Target, a DUF2188 domain-containing protein from Bradyrhizobium: MAGVQYFVTRYKGQWAVSLKDVYSGPYATEQEAIGVAVESAHEQGQAGNDAQVLVQGHDNRFRSEWVYGCDPYPPG
Starting binder, a nanobody: QVQLQESGGGLVQAGGSLRLSCAASGNIDPGSMMGWYRQAPGKEREFVAGIFHRGLLFYADSVKGRFTISRDNAKNTVYLQMNSLKPEDTAVYYCAVYDLVTNSFKGEADYWGQGTQVTVSS

This is the structural model for those sequences.
Amino acid sequence: MAGVQYFVTRYKGQWAVSLKDVYSGPYATEQEAIGVAVESAHEQGQAGNDAQVLVQGHDNRFRSEWVYGCDPYPPG
Amino acid sequence: QVQLQESGGGLVQAGGSLRLSCAASGNIDPGSMMGWYRQAPGKEREFVAGIFHRGLLFYADSVKGRFTISRDNAKNTVYLQMNSLKPEDTAVYYCAVYDLVTNSFKGEADYWGQGTQVTVSS
Repeated sequence: MAGVQYFVTRYKGQWAVSLKDVYSGPYATEQEAIGVAVESAHEQGQAGNDAQVLVQGHDNRFRSEWVYGCDPYPPG
Repeated sequence: QVQLQESGGGLVQAGGSLRLSCAASGNIDPGSMMGWYRQAPGKEREFVAGIFHRGLLFYADSVKGRFTISRDNAKNTVYLQMNSLKPEDTAVYYCAVYDLVTNSFKGEADYWGQGTQVTVSS
């Protein structure tokens, strides 16, 4: 089963959700961007795909934020 | 089996607006994205905008701020509102449905419409 990875990132001075080199946004806050990414990742998981959300930290490294099948929806 | 029927194309003066519609028949997998591509004469087909069932959306940089994609899930229809049109927006616009996991944004899709012509005169 193939997987989908959503990256919440800083993009042109704002927050964005990145998927396969395209961007959704801008979003005013990191939490807003995470929310829309998780909603979409959850929909992918319900359709039978592995899905997760990763978030860019201030060190430009990505951390796992939410994983379908491991973390609750909606996120608490 | 999915069939896509585009409508709303035409001729418009620069600065004008058009609204494209794409009605899908059949079942679209919930994880699939619906969207729009365009192809100008002598150019490769390029991504314009896409939207997931739950509303997450993406735009090509060239249209961001001018085009708005939206979706009516009850009608299984996506729309592309095109404002502030420029002559370089002239192209055949194709509706597409694709599985994001297996397709790139560079013209790979599970289903394509026949296309609708948009012509923007100066």

Residues are numbered sequentially along each chain as shown. The target site combines a helix, carrying Val36, Ser40, Glu43, Gln44 and Ala47, with strands that supply Val4, Tyr6, Leu19, Val22 and Tyr23. Around them lie loop residues such as Gly3, Lys20 and Asn49. It is a mixed surface: greasy patches beside an acidic helix edge and a lysine. The binder meets it with all three of its variable loops, CDR1, CDR2 and CDR3. Every structure and every effect on binding described here is computed from models, and none has been tested in the laboratory.

Can CDR2 trade its charge for grease at one position and do the reverse at another? The first variant combines p.Arg54Ile, p.Leu56Arg and p.Leu100Ile. In the starting design, Arg54 forms a salt bridge with target Glu39 and its backbone hydrogen-bonds to Glu43. Leu56 packs against Tyr6, Val36 and Ser40, while CDR3's Leu100 lies on Leu19 and Lys20.
Result: The variant is less likely to bind, by the model, so the starting design remains the working design. No reliable pose emerges, leaving the new contacts unknown. One likely problem is the charged arginine at 56, placed where leucine met largely nonpolar neighbors.

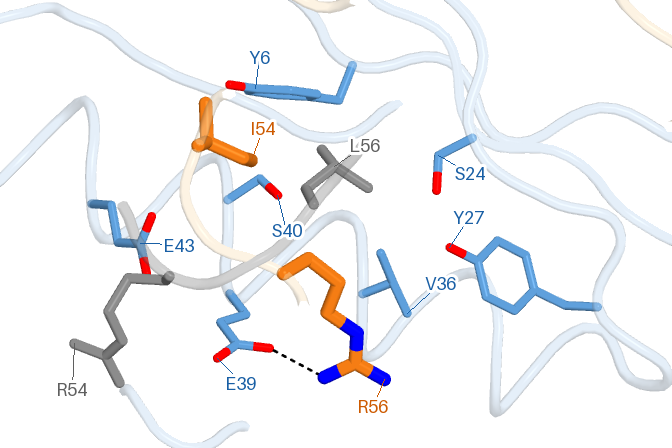
Close-up of p.Leu56Arg and p.Arg54Ile, with the old side chains gray, the new ones orange and target residues including Tyr6, Val36, Glu39 and Glu43 blue. These views use one predicted model apiece and draw its polar contacts as dashes; only those that persist from model to model count as bonds in the text.

How much side chain does CDR2 need? This variant joins p.Leu56Ala + p.Tyr59Val. Leu56 packs on target Tyr6, Val36 and Ser40; Tyr59 only grazes Tyr23.
Result: Predicted affinity decreases, and the working design stands. The model does not settle on a pose. Alanine's smaller nonpolar surface may leave too little to hold the patch around Tyr6 and Val36.

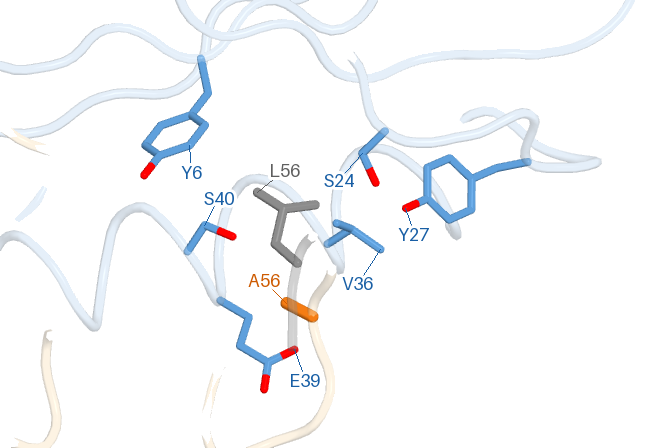
Close-up of p.Leu56Ala near target residues Tyr6, Val36 and Ser40.

What if one aromatic grows while another disappears? The mutations are p.Phe52Trp, p.Leu100Ile and p.Phe105Thr. Phe52, in CDR2, packs on target Leu19. In CDR3, Leu100 covers Leu19 and Lys20, with a backbone hydrogen bond to Lys20, and Phe105 rests on Lys20 and Val22.
Result: By the model, this variant is less likely to bind and is set aside. Its interface cannot be read with confidence. Threonine at 105 is smaller and more polar than phenylalanine, which plausibly weakens the contact with Val22.

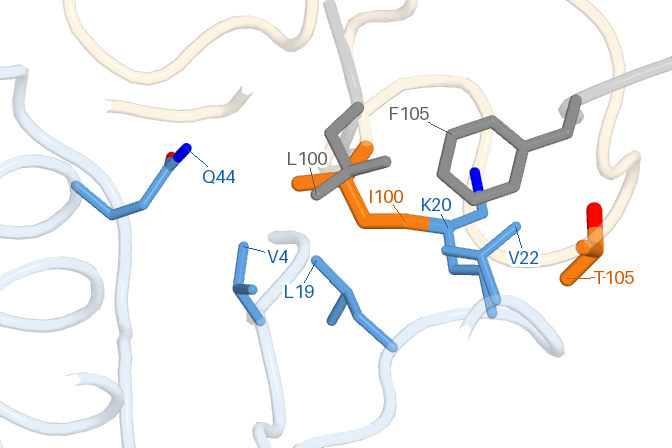
Close-up of p.Leu100Ile and p.Phe105Thr beside target residues Leu19, Lys20 and Val22.

Would two tyrosines suit CDR3, alongside a proline in CDR2? Here the changes are p.Leu56Pro + p.Leu100Tyr + p.Phe105Tyr. They replace the leucine on target Tyr6, Val36 and Ser40, the leucine on Leu19 and Lys20, and the phenylalanine on Lys20 and Val22.
Result: Predicted affinity decreases; the starting design is still the one to beat. Again the modeled pose is too uncertain to interpret. Proline is smaller than leucine, so it may fill the patch at 56 less well.

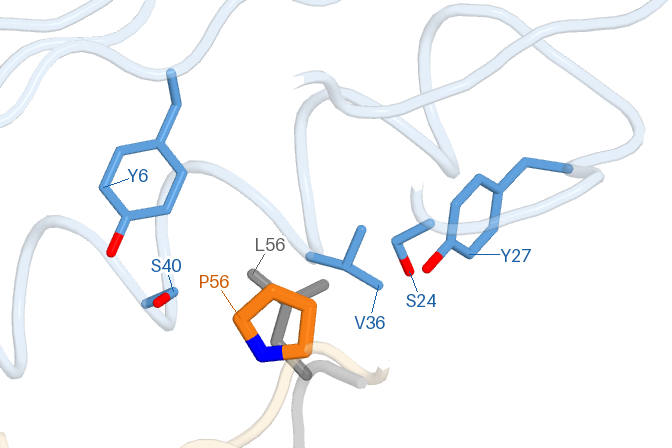
Close-up of p.Leu56Pro, with the variant laid onto the earlier design's pose, near target residues Tyr6, Val36 and Ser40.

Can bulk be added at the CDR1 contact while CDR3 is reshaped? The variant carries p.Gly31Leu, p.Leu100Tyr and p.Val101Pro. Gly31 makes a backbone hydrogen bond to target Gln44, Leu100 packs on Leu19 and Lys20, and Val101 packs on Ala2, Val4 and Asn49.
Result: The model rates this variant less likely to bind, and nothing is carried forward. It gives no dependable picture of the new contacts. Leucine may simply be too large where glycine, with no side chain, sits close to Gln44.

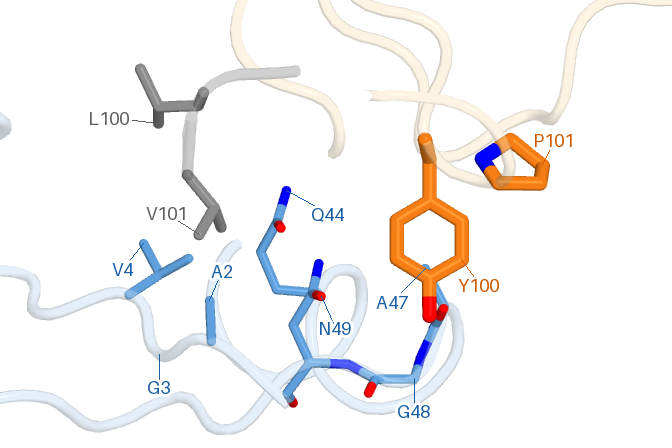
Close-up of p.Leu100Tyr and p.Val101Pro, with the variant laid onto the earlier design's pose, near target residues Val4, Gln44 and Asn49.

Does the site tolerate less charge and a barer CDR3? Now the mutations are p.Pro30Ser, p.Arg54Leu and p.Leu100Gly. Pro30 lightly touches target Glu43; Arg54 pairs with Glu39 and also packs on Glu43; Leu100 covers Leu19 and Lys20.
Result: Predicted affinity decreases, so the working design is unchanged. The variant's placement on the target is unresolved. Leucine at 54 cannot replace arginine's positive charge opposite two glutamates, a plausible contributor to the loss.

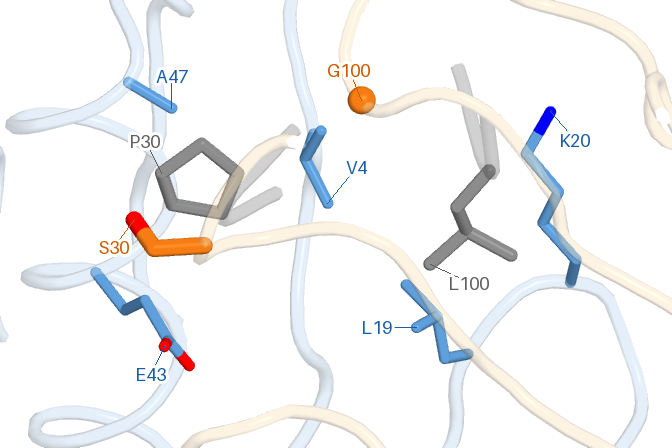
Close-up of p.Leu100Gly and p.Pro30Ser, with the variant laid onto the earlier design's pose, near target residues Leu19, Lys20 and Glu43.

Could CDR3 work with a proline, an added acid and a leucine? The set is p.Leu100Pro + p.Ser104Asp + p.Phe105Leu. Leu100 packs on target Leu19 and Lys20, Phe105 packs on Lys20 and Val22, and Ser104 has no steady target contact.
Result: The variant is more likely to bind, by the model, and becomes the working design. Pro100 keeps the backbone hydrogen bond to Lys20 but loses the packing, while Leu105 now packs on Leu19 and Lys20. Asp104 stays without a steady contact. The nonpolar match between Leu105 and Leu19 may help, though the three changes cannot be separated.

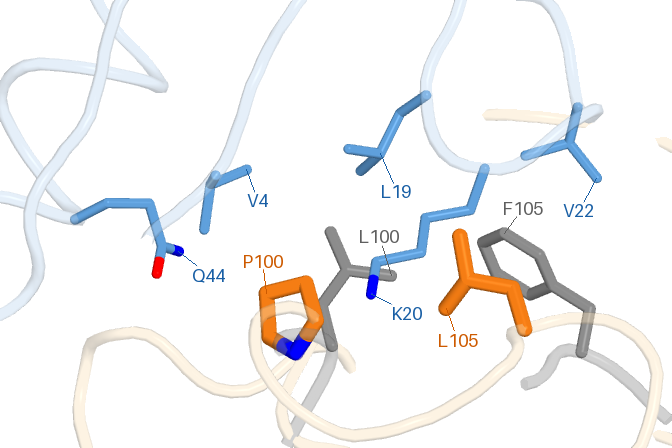
Close-up of p.Leu100Pro and p.Phe105Leu near target residues Leu19, Lys20 and Val22.

What happens when a histidine becomes greasy, an acid becomes neutral and a valine shrinks? This variant has p.His53Phe, p.Asp99Asn and p.Val101Ala. In the new working design, His53 hydrogen-bonds to and packs on target Glu43. Val101 packs on Gly3, Val4 and Asn49, with a backbone hydrogen bond to Lys20; Asp99 makes no steady contact.
Result: Predicted affinity increases, and all three mutations are kept. Phe53 meets Glu43 through a backbone hydrogen bond, Asn99 brushes Gln44 and Asn49, and Ala101 packs only on Asn49. These contacts are no richer than before, so they do not explain the gain.

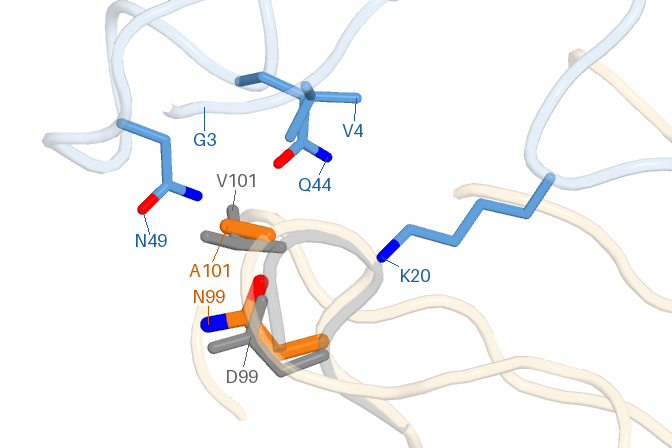
Close-up of p.Val101Ala and p.Asp99Asn near target residues Val4, Gln44 and Asn49.

Is there room to restore some polarity and trim CDR3? The mutations are p.Phe53Tyr, p.Asn99Asp and p.Leu105Ala. Phe53 has its backbone bond to target Glu43, Asn99 skims Gln44 and Asn49, and Leu105 packs on Leu19, Lys20 and Val22.
Result: The variant is less likely to bind, by the model, and is not carried forward. Tyr53 only grazes Glu43, Asp99 only Asn49, and Ala105 retains just Val22. Alanine's small side chain probably accounts for the packing lost at 105.

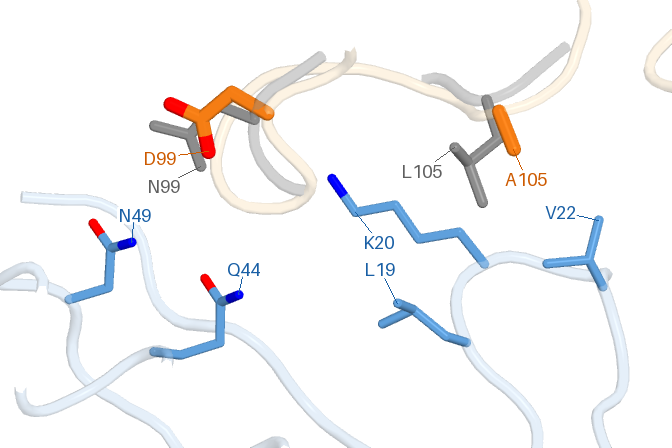
Close-up of p.Leu105Ala and p.Asn99Asp near target residues Leu19, Lys20, Val22 and Asn49.

Can CDR1 take on bulk while CDR2 gives up an aromatic ring? This one combines p.Pro30Ser, p.Gly31Ile and p.Phe58Leu. Pro30 lightly touches target Glu43 and Ala47, Gly31 keeps its backbone bond to Gln44, and Phe58 packs on Leu19, Val22, Tyr23 and Ser24.
Result: Predicted affinity falls sharply, and the working design holds its place. No trustworthy complex is produced. Leucine lacks the broad aromatic ring that Phe58 offers its four neighbors, which may be part of the cause.

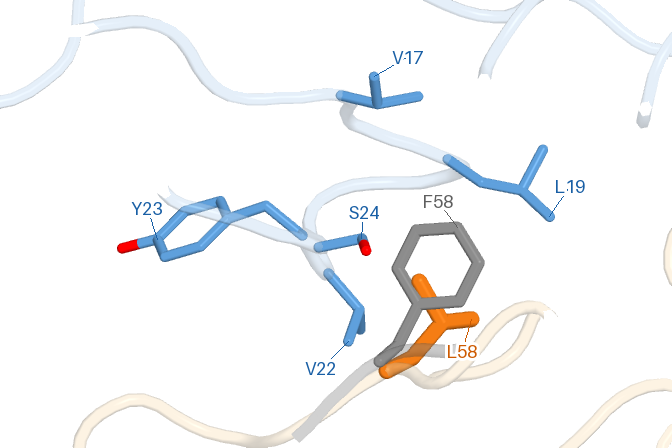
Close-up of p.Phe58Leu near target residues Leu19, Val22, Tyr23 and Ser24.

Will a different positive charge do, with a larger side chain in CDR3? The pair is p.Arg54Lys + p.Ala101Ile. Arg54 packs on target Glu39 and Glu43 and makes a backbone hydrogen bond to Glu43; Ala101 packs on Asn49.
Result: By the model the variant is less likely to bind, and the working design remains. Lys54 keeps its contacts with Glu43 but loses Glu39. Ile101 gains packing on Gly3 and Val4 plus a backbone bond to Lys20, so extra contacts do not guarantee a better prediction. Lysine's different size and shape may cost the reach to Glu39.

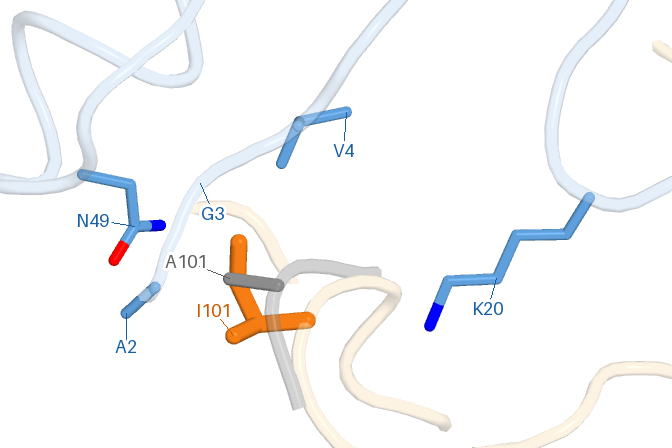
Close-up of p.Ala101Ile near target residues Gly3, Val4, Lys20 and Asn49.

Can the greasy contacts be swapped for close relatives while CDR1 gains an acid? Here we have p.Pro30Asp, p.Leu56Ile and p.Leu105Phe. Pro30 brushes target Glu43 and Ala47; Leu56 packs on Tyr6, Ser24, Val36 and Ser40; Leu105 covers Leu19, Lys20 and Val22.
Result: Predicted affinity decreases, and the variant is dropped. Ile56 loses Tyr6, Phe105 keeps all three partners, and Asp30 touches the same residues as proline did. Tyr59 even gains a backbone hydrogen bond with Tyr23. Negative Asp30 beside negative Glu43 is one plausible cost.

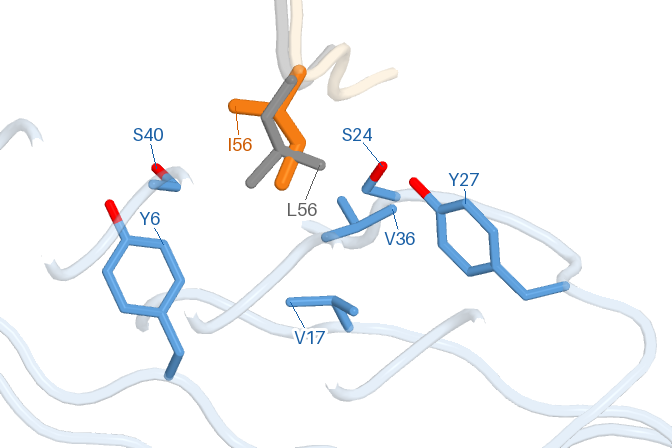
Close-up of p.Leu56Ile near target residues Tyr6, Ser24, Val36 and Ser40.

Does CDR2 need its phenylalanine at 52? The variant pairs p.Phe52Val with p.Asn103Thr. Phe52 packs on target Leu19, and Asn103 makes a backbone hydrogen bond to Lys20.
Result: The model finds this variant more likely to bind, and it becomes the working design. Val52 makes only light contacts, and Thr103 keeps the backbone bond. Nearby, Phe53 now packs on Glu43 and Gln44 and Ala101 on Gly3, while Arg54 loses its contacts with Glu43 and Leu56 its packing on Val36. Valine's smaller size may let Phe53 settle closer to the helix.

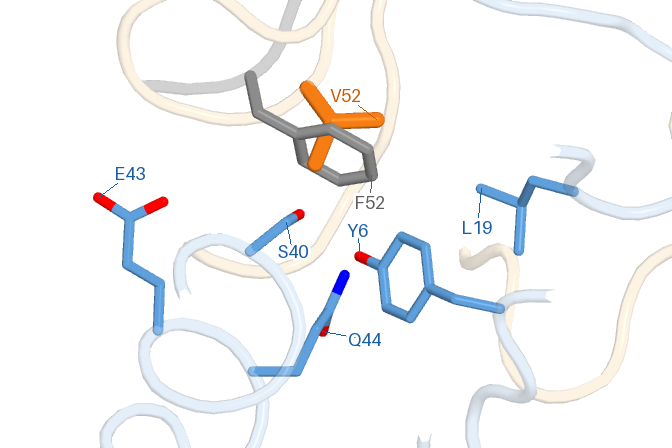
Close-up of p.Phe52Val near target residues Tyr6, Leu19, Ser40 and Gln44.

How would two histidines fare in CDR2, with an isoleucine in CDR3? The mutations are p.Leu56His, p.Tyr59His and p.Thr102Ile. Leu56 packs on target Tyr6 and Ser24, while Tyr59 and Thr102 make only slight contact with Tyr23 and Lys20 respectively.
Result: Predicted affinity drops by a large margin, leaving the working design in place. The model cannot place the binder convincingly. Histidine is more polar than leucine and may suit the contact with Tyr6 poorly.

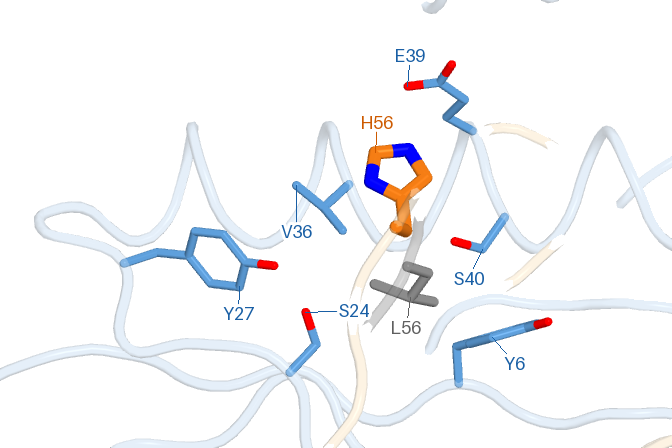
Close-up of p.Leu56His near target residues Tyr6, Ser24, Val36 and Ser40.

What if CDR1 gains an aromatic while CDR3 sheds two large side chains? This variant carries p.Met33Phe + p.Tyr98Ala + p.Lys106Gly. Met33 barely reaches target Leu19; Tyr98 and Lys106 have no steady target contact.
Result: The variant is much more likely to bind, by the model, and all three mutations enter the working design. Phe33 packs on Val22, Gly106 lightly meets Lys20, Asp21 and Val22, and Ala98 remains without a steady contact. Ala101 gains Val4 and Leu105 packs on Leu19, although the backbone bonds from Pro100 and Thr103 to Lys20 are lost and Asp104 lies near like-charged Asp21. The new nonpolar contact between Phe33 and Val22 may contribute to the gain.

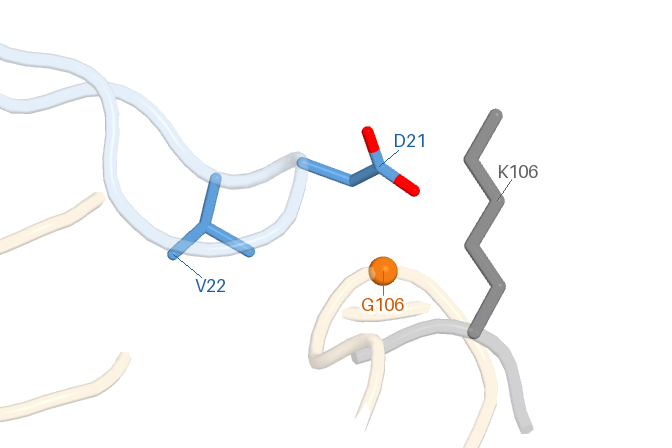
Close-up of p.Lys106Gly, with the old binder laid onto the new pose, near target residues Asp21 and Val22.

Can two leucines at the core of the interface be altered together? The pair is p.Leu56Ala + p.Leu105Ile. Leu56 packs on target Tyr6, Ser24 and Ser40; Leu105 packs on Leu19, Lys20 and Val22 and shares a backbone hydrogen bond with Lys20.
Result: Predicted affinity decreases greatly, and both leucines stay. Ala56 keeps only a backbone bond to Ser40, while Ile105 retains its packing but loses the backbone bond. A new salt bridge between Asp104 and Lys20 does not rescue the prediction. Alanine is probably too small to maintain the packing at 56.

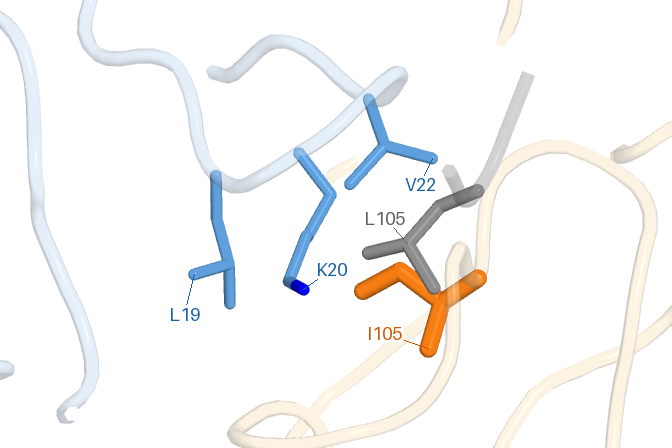
Close-up of p.Leu105Ile near target residues Leu19, Lys20 and Val22.

Would CDR3 accept polar side chains and a tryptophan? The variant combines p.Pro100Asn, p.Ala101Asn and p.Thr102Trp. Pro100 packs on target Val4 and Leu19, Ala101 on Gly3 and Val4, and Thr102 just touches Lys20.
Result: The variant is much less likely to bind, by the model, so the working design is retained. How it would sit on the target is unclear. Polar asparagines may be a poor exchange for nonpolar side chains beside Val4.

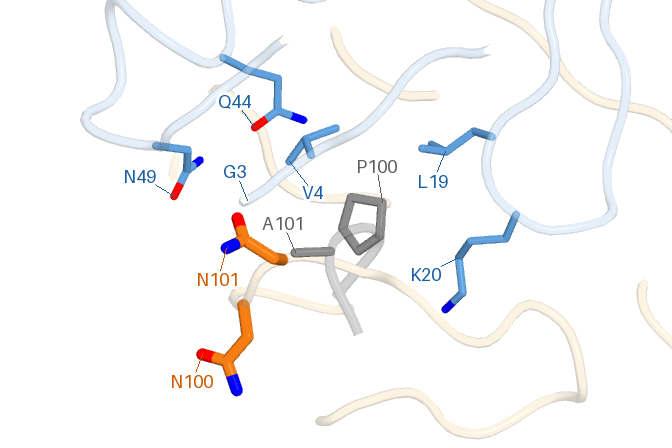
Close-up of p.Ala101Asn and p.Pro100Asn near target residues Gly3, Val4, Leu19 and Asn49.

The best design overall is therefore the one completed by p.Met33Phe + p.Tyr98Ala + p.Lys106Gly, with a much higher predicted affinity than the starting binder: QVQLQESGGGLVQAGGSLRLSCAASGNIDPGSFMGWYRQAPGKEREFVAGIVFRGLLFYADSVKGRFTISRDNAKNTVYLQMNSLKPEDTAVYYCAVANPATTDLGGEADYWGQGTQVTVSS

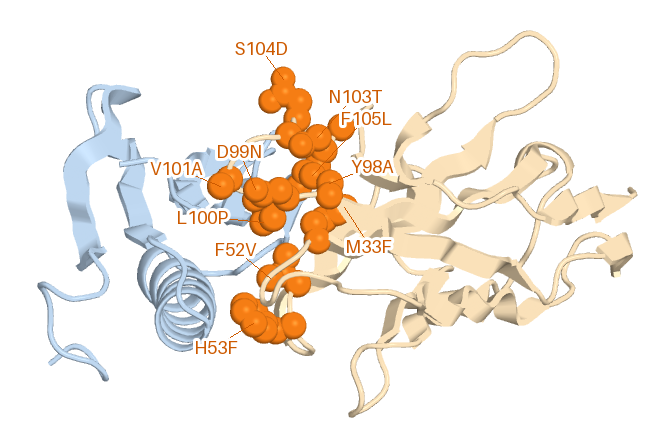
The whole final complex, with the target pale blue, the binder pale orange and the side chains that differ from the start shown as orange spheres.

What does this target want from a binder? The predictions favor a mostly nonpolar core. Leu56 is the steadiest lesson: arginine, alanine, proline, isoleucine and histidine all appear there only in losing variants. Phe58 spans Leu19, Val22, Tyr23 and Ser24, and its one replacement, leucine, accompanies a large loss. Phe33 adds an aromatic contact with Val22.

In CDR3, the favored set is Pro100, small Ala101 and Leu105. Asparagine at 100 and 101, and alanine, phenylalanine or isoleucine in place of Leu105, all sit in losing combinations. In CDR2, Val52 and Phe53 belong to winning ones, with Phe53 resting against Glu43 and Gln44. Gly31 offers its backbone to Gln44, and bulky replacements there fare poorly.

Charge needs care. Near Glu39 and Glu43, the predictions favor keeping Arg54 and avoiding an added acid at 30, although Arg54's contacts fade in later poses. Asp61, never varied, pairs with target Lys12 and looks worth keeping, while Asp104 near target Asp21 is a possible weak spot. Because every variant changes at least two residues, these are well-supported hunches about single positions, not proofs.